# Mutating a minibinder against a CDGSH iron-binding protein

The target is an iron-binding zinc finger CDGSH type domain-containing protein from unclassified Gemmatimonadota.

Target sequence: MSKLTITIRNNGPLFIAADDVDKLQLTDHTGALIPLPTGKGISLCRCGASKRKPFCDTSHRTIGFDGTLAATSSTPSSTPSGAPAGTPSNAPAPSASPSSSGEGSSA

Starting binder and first lead: SPSYYYEAALNNMVSGGVLKLMPKSKRRKIRRHGMRYIRLRLGGMSSAASERKVLREVKKELPDEEDVVHFILNQLDALIEAN

The predicted pose of the binder on its target:
């Protein structure tokens, strides 16, 4: 399967491993291709401070970039098994029972 | 030796610039990973395989520093490819 994996580094860039770089095309806002290296991974700036945009130059460390991802619910409603049983929910019911299970929306 | 040029570049990267704020012990570990990359490449391993092998060990030893080490490996690759 040829899924391309992009890994979000903690408080740092978007990382794509060397083997996956061949599967991607990077363009600027006009659609022009941005050259990618062969045989090595790339890290894309998400902090906004790189002097080599779009590529990471470690500036995220210098500025103390807070890259905390939005909370992803590992919800579960996770389980198809349905809710913890047992009660028709009154107001308090669904602390652990995420009802619209948007696994796709957190991906 | 053939590796002296790349070792000197690595030493400069870990002693100055962005990394100089790190504790010495961490910089020595990063240097060791960079040296391993140099040896793998000069021994004939491809860039992609060398990077993958080194970053796998970095993830175990220095999981919070993979981004910095990867930046260093890219700089080393550029020097090796230029020669």

All structures and binding outcomes here are computed predictions, not measurements.

## 1. Variant L55F, F71Y

Are L55F and F71Y together predicted to impair binding?

Result: Yes, severely. In the starting binder, L55 grazes target F15, and F71 rests against target D57 and T58. The variant cannot be placed reliably on the target. A bulkier residue 55 or the added hydroxyl at 71 may crowd the interface. Neither mutation is kept.

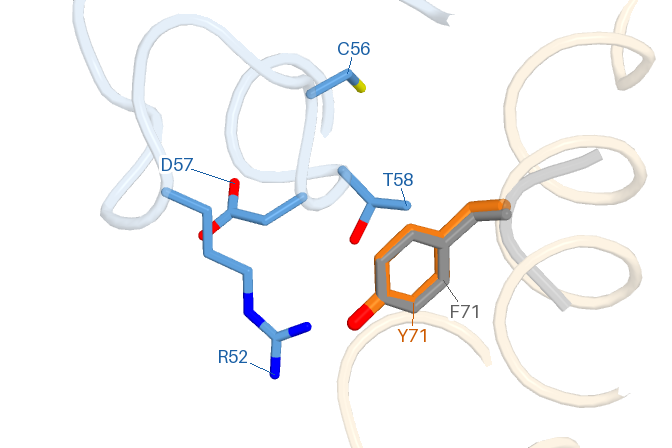
F71Y, with the old side chain in gray, the new one in orange and target R52, C56, D57 and T58 in blue. In every panel, a dashed line is a polar contact in that particular model; a bond that most other predictions lack is treated as absent in the text.

## 2. Variant R52K, E66K

Where does R52K with E66K stand relative to the current lead in predicted binding?

Result: Far behind. In the lead, binder R52 forms a salt bridge with target D19, and binder E66 with target R9. The variant has no dependable binding arrangement. Lysine at 66 could repel R9, although the shorter side chain at 52 may also matter.

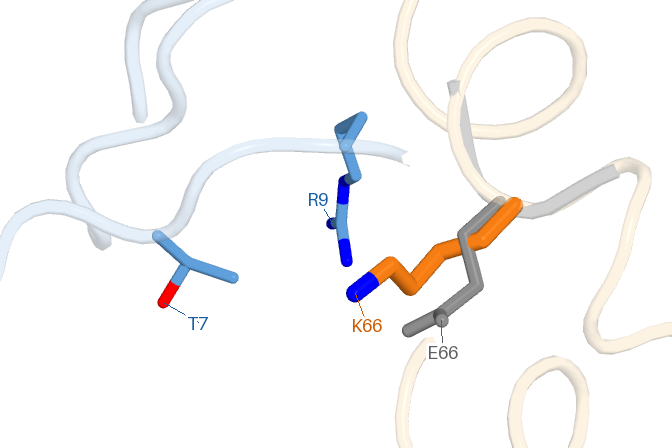
E66K near target T7 and R9, with the variant laid onto the earlier design's pose.

## 3. Variant D64H

Is D64H expected to be harmful or helpful?

Result: Harmful, apparently. Binder D64, in a loop, hydrogen-bonds through its backbone to target R61. With histidine, the binder's placement becomes uncertain. A backbone contact does not readily explain this; perhaps aspartate helps shape the loop or suits the nearby positive charge.

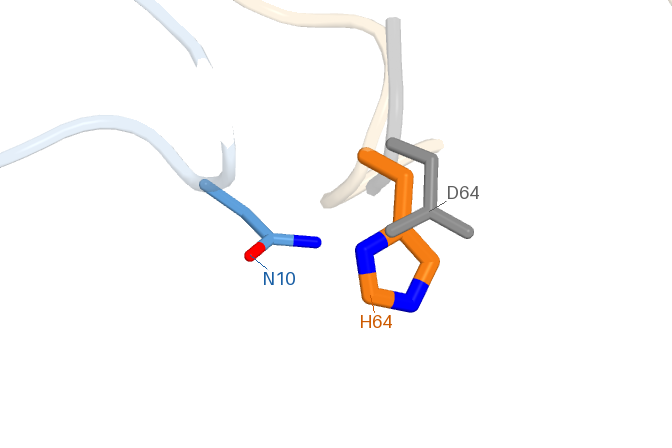
D64H beside target N10.

## 4. Variant E66N

Is the E66N version predicted to bind better than the current lead?

Result: No, it is a far poorer binder in the model. Binder E66, in helix 4, lies against target R9 and pairs with its charge, whereas the variant finds no convincing fit. Asparagine is shorter and neutral, suggesting that losing glutamate's reach or charge is costly even without repulsion.

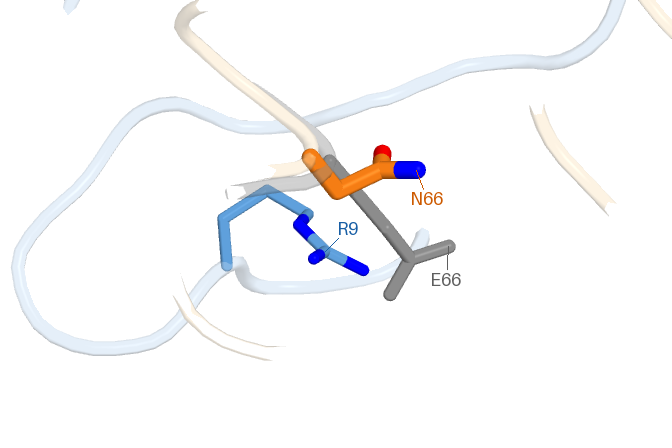
E66N beside target R9.

## 5. Variant S15P

Does predicted binding get worse or better with S15P?

Result: Better, most likely. Binder S15, in a loop, has no lasting contact with the target, while proline brushes target D57 and T58. Elsewhere, binder D64 loses its backbone bond to target R61, and binder D67 no longer leans on target P13. These contacts hardly explain the gain, but proline may stiffen the loop in a useful shape. This variant becomes the current lead.

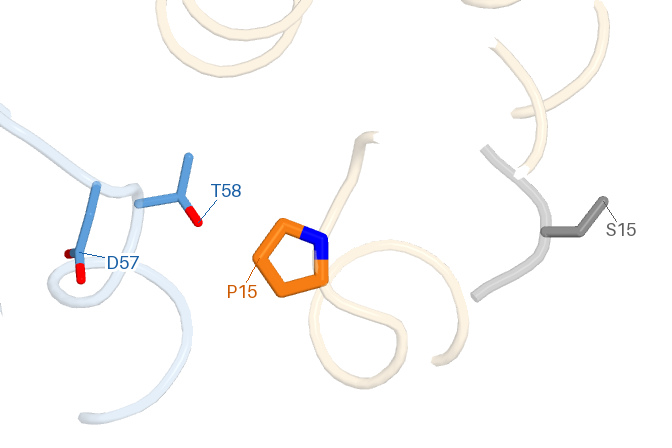
S15P near target D57 and T58, with the old binder laid onto the new pose.

## 6. Variant P15N, E51Q

Do P15N and E51Q impair modelled binding?

Result: Yes, greatly. Binder E51, in helix 3, lies along target K40 and hydrogen-bonds to the backbone of target G41. The variant's contacts cannot be assigned with confidence. Glutamine can still hydrogen-bond but lacks a charge to complement K40. The helpful proline is removed too, so the blame cannot be divided.

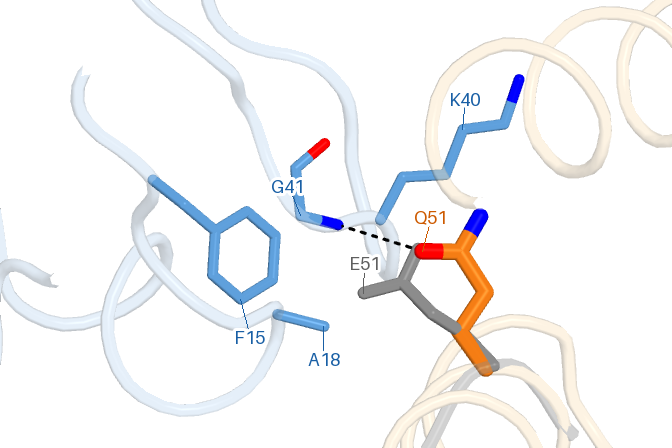
E51Q among target F15, A18, K40 and G41.

## 7. Variant H70Y

Where do the predictions put H70Y relative to the current lead?

Result: Far behind. Binder H70, in helix 4, nestles against target F15, G41 and I42, hydrogen-bonding to the G41 backbone and to target S43. No reliable complex emerges with tyrosine. Its larger ring probably cannot fit this site or reproduce the bonds made by histidine's ring nitrogens.

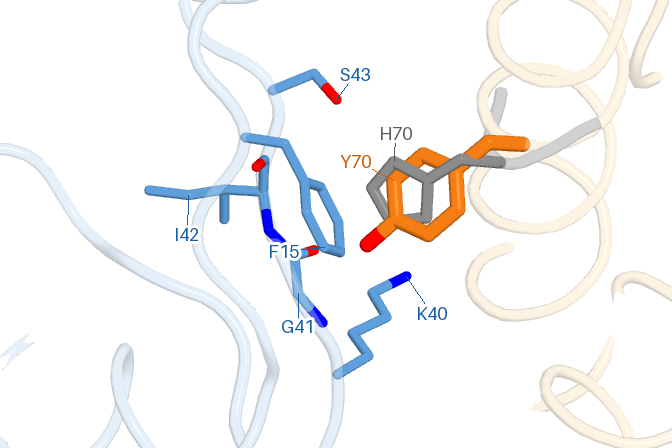
H70Y among target F15, K40, G41, I42 and S43.

## 8. Variant E51R, D64T

Is E51R with D64T harmful or helpful to computed binding?

Result: Very harmful, apparently. Arginine puts a positive charge where binder E51 meets target K40, and threonine replaces a binder aspartate that now only skims target N10 and R61. The variant's position on the target is unresolved. Repulsion from K40 is plausible, though either mutation could contribute.

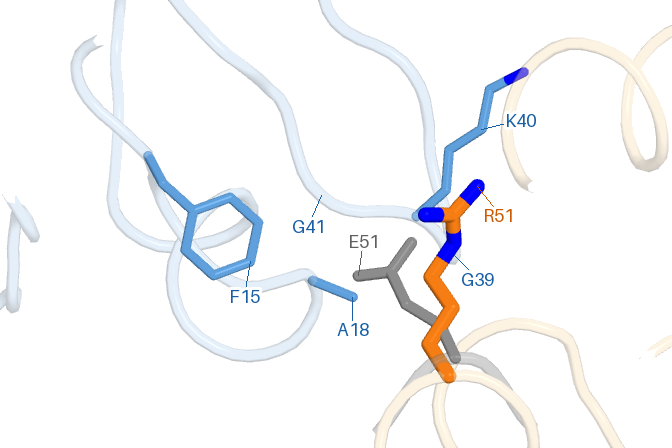
E51R near target F15, A18, G39, K40 and G41, with the variant laid onto the earlier design's pose.

## 9. Variant E66D, F71M

Is the version with E66D and F71M expected to bind better than the current lead?

Result: No, it is predicted to bind much more poorly, and it lacks a trustworthy docked structure. Aspartate keeps the charge of binder E66 but may fall short of target R9. Methionine replaces the flat ring of binder F71, which covers target D57 and T58, with a flexible chain. Either change could be responsible.

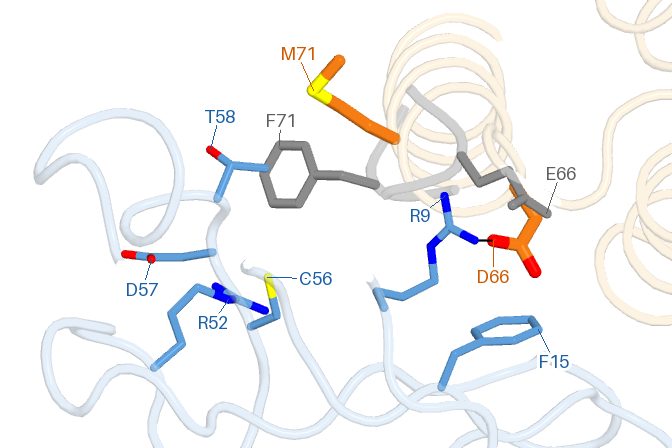
F71M and E66D with target R9, F15, R52, C56, D57 and T58.

## 10. Variant V18R, L21M

Does modelled binding get worse or better with V18R and L21M?

Result: Much worse, most likely. Both are binder loop positions: V18 sits against target R61, while L21 makes no persistent contact. The variant settles into no clear arrangement. A long, positive arginine beside R61 is a likely cause, but it is not tested alone.

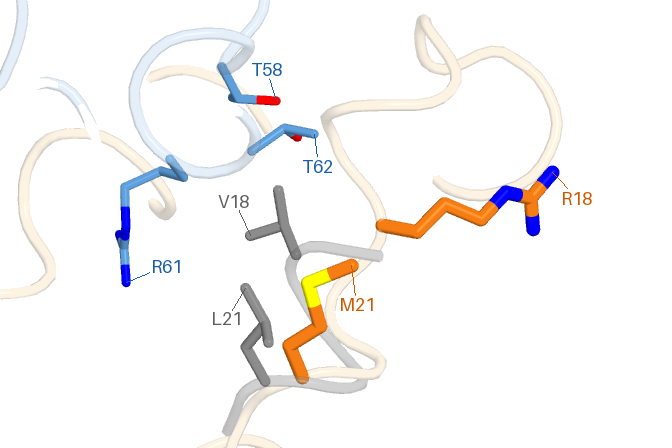
V18R and L21M near target T58, R61 and T62, with the variant laid onto the earlier design's pose.

## 11. Variant D67E

Is D67E predicted to impair binding?

Result: Yes, predicted binding is impaired. Binder D67, in helix 4, touches and hydrogen-bonds to target H60 and forms a salt bridge with target R61. Glutamate keeps the H60 contacts and reaches target P13, but its salt bridge goes to target R9 instead. The shorter acid seems better placed, perhaps because binder E66 already pairs with R9.

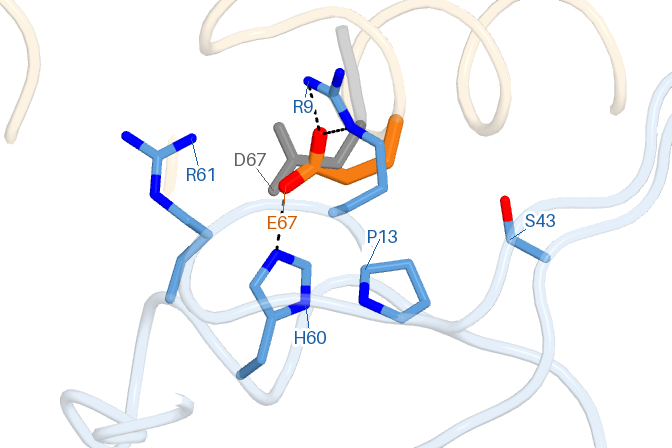
D67E among target R9, P13, S43, H60 and R61.

## 12. Variant E51T, A78V

Where does E51T with A78V stand against the current lead in computed binding?

Result: Far behind. In the lead, binder E51 reaches target K40 and G41, while binder A78 only grazes K40. The variant cannot be docked with confidence. Threonine is short and uncharged, and both new side chains branch near the backbone, which may unsettle their helices.

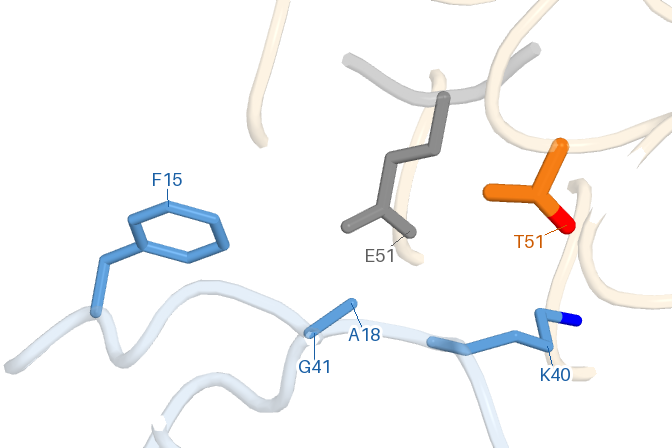
E51T among target F15, A18, K40 and G41.

## 13. Variant V18T, L21K

Is V18T with L21K predicted to be harmful or helpful?

Result: Helpful, apparently. Binder T18 rests on target R61 as valine did, and K21, like the leucine before it, makes no stable target contact. Binder D64 regains its backbone bond to R61, while binder E51 stops lying against target K40. The direct contacts do not explain the gain; more polar residues may suit this loop. Both mutations join S15P in the current lead.

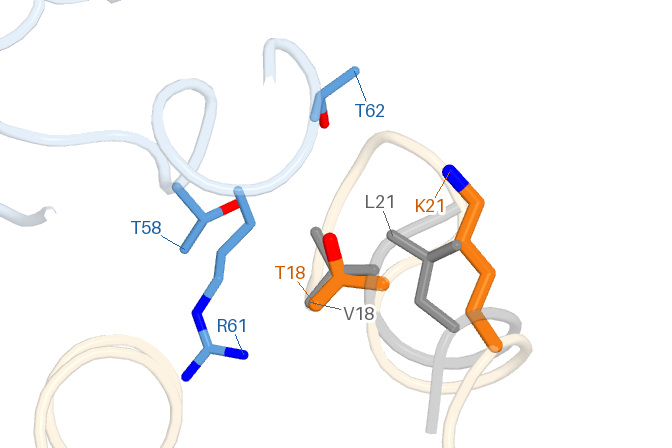
V18T and L21K near target T58, R61 and T62.

## 14. Variant P15A, D77W

Is the version with P15A and D77W a better predicted binder than the current lead?

Result: No, it is a poorer one. Binder W77 still touches target K40 but loses aspartate's salt bridge to it. Alanine gives up proline's light contact with target D57, T58 and T62. Binder V14 and T18 lose their packing against target T58 and R61, respectively, although binder E51 regains its own against K40. Both the lost charge pair and a looser loop may contribute.

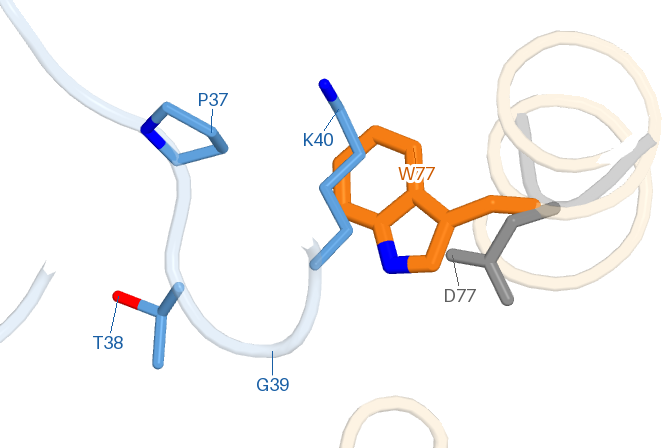
D77W near target P37, T38, G39 and K40.

## 15. Variant E65K

Does expected binding get worse or better with E65K?

Result: Far worse, most likely. Binder E65, in the loop before helix 4, forms a salt bridge with target R61. With lysine, no credible binding geometry is found. Reversing the charge probably turns that attraction into repulsion.

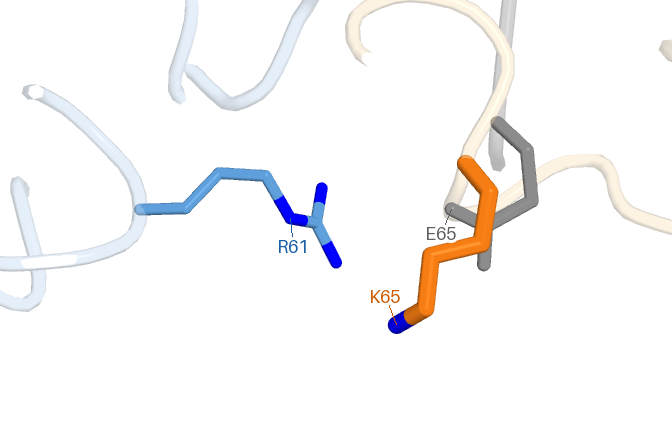
E65K beside target R61.

## 16. Variant F71N, N74D

Do F71N and N74D impair predicted binding?

Result: Yes, badly. Binder F71 lies over target D57 and T58, and binder N74 hydrogen-bonds to the backbone of target G41. Where the variant would sit is unclear. Asparagine at 71 offers less packing surface, and aspartate at 74 lacks the amide that can donate a hydrogen bond; either loss might explain the result.

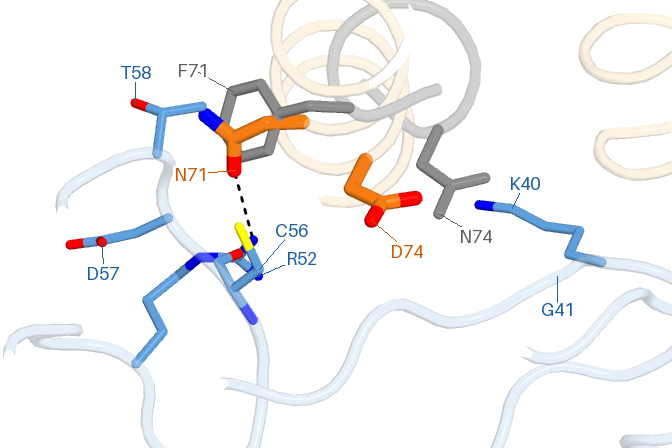
F71N and N74D with target K40, G41, R52, C56, D57 and T58.

## 17. Variant A78D, E81K

Where does A78D with E81K stand relative to the current lead in modelled binding?

Result: Ahead. In binder helix 4, D78 turns alanine's faint contact with target K40 into a salt bridge. K81 hydrogen-bonds to the backbone of target T38, where E81 had no regular partner. Binder E51 again lies against K40, and the backbone of binder N74 gains a hydrogen bond to that lysine. Both mutations add polar contacts, so neither earns sole credit, and both are kept.

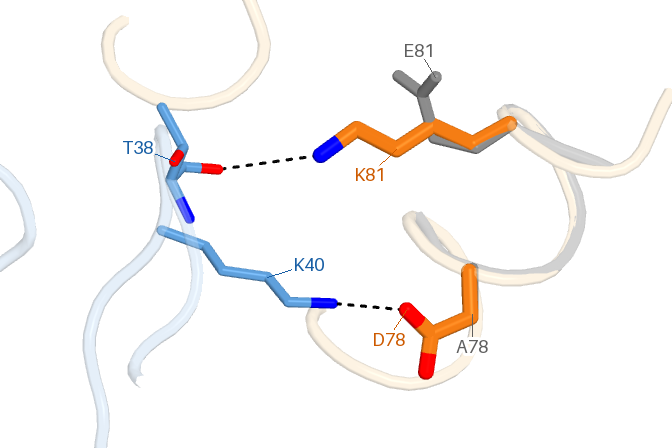
A78D and E81K near target T38 and K40.

## What this target wants from a binder

The best design carries S15P, V18T, L21K, A78D and E81K. It is predicted to bind far better than the start, with a confidently modelled interface.

Final binder: SPSYYYEAALNNMVPGGTLKKMPKSKRRKIRRHGMRYIRLRLGGMSSAASERKVLREVKKELPDEEDVVHFILNQLDDLIKAN

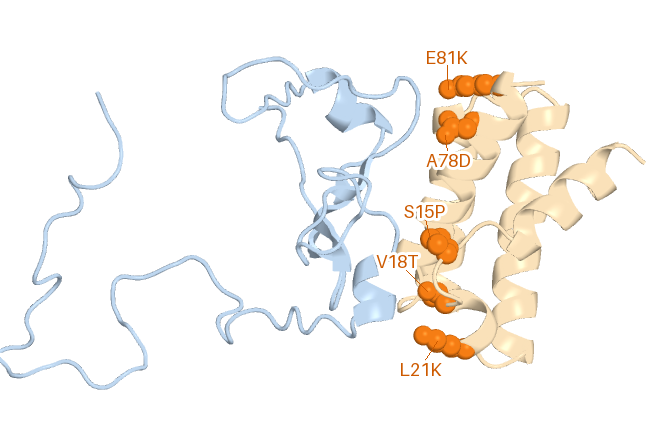
The final complex, with the target in pale blue, the binder in pale orange and side chains that differ from the start as orange spheres.

The predictions favor acidic binder residues facing the target's positive side chains: E66 at target R9, E65 and D67 at target R61, and E51, D77 and D78 around target K40. Length matters as well as charge, since aspartate outperforms glutamate at 67. Binder R52 supplies the opposite pairing with target D19.

They also favor histidine at binder position 70, packed and hydrogen-bonded against target F15 and G41 through S43. Phenylalanine at 71, over target D57 and T58, appears worth keeping, although it, like E51, R52 and D77, is only changed alongside another mutation. In the binder's loops, the models prefer proline at 15, aspartate over histidine at 64, and T18 together with K21. Further along helix 4, they prefer D78 together with K81.

The predictions argue against placing positive charges where the binder's acids meet target R9, K40 or R61, against shortening or neutralizing those acids, and against replacing binder H70 with a larger ring such as tyrosine.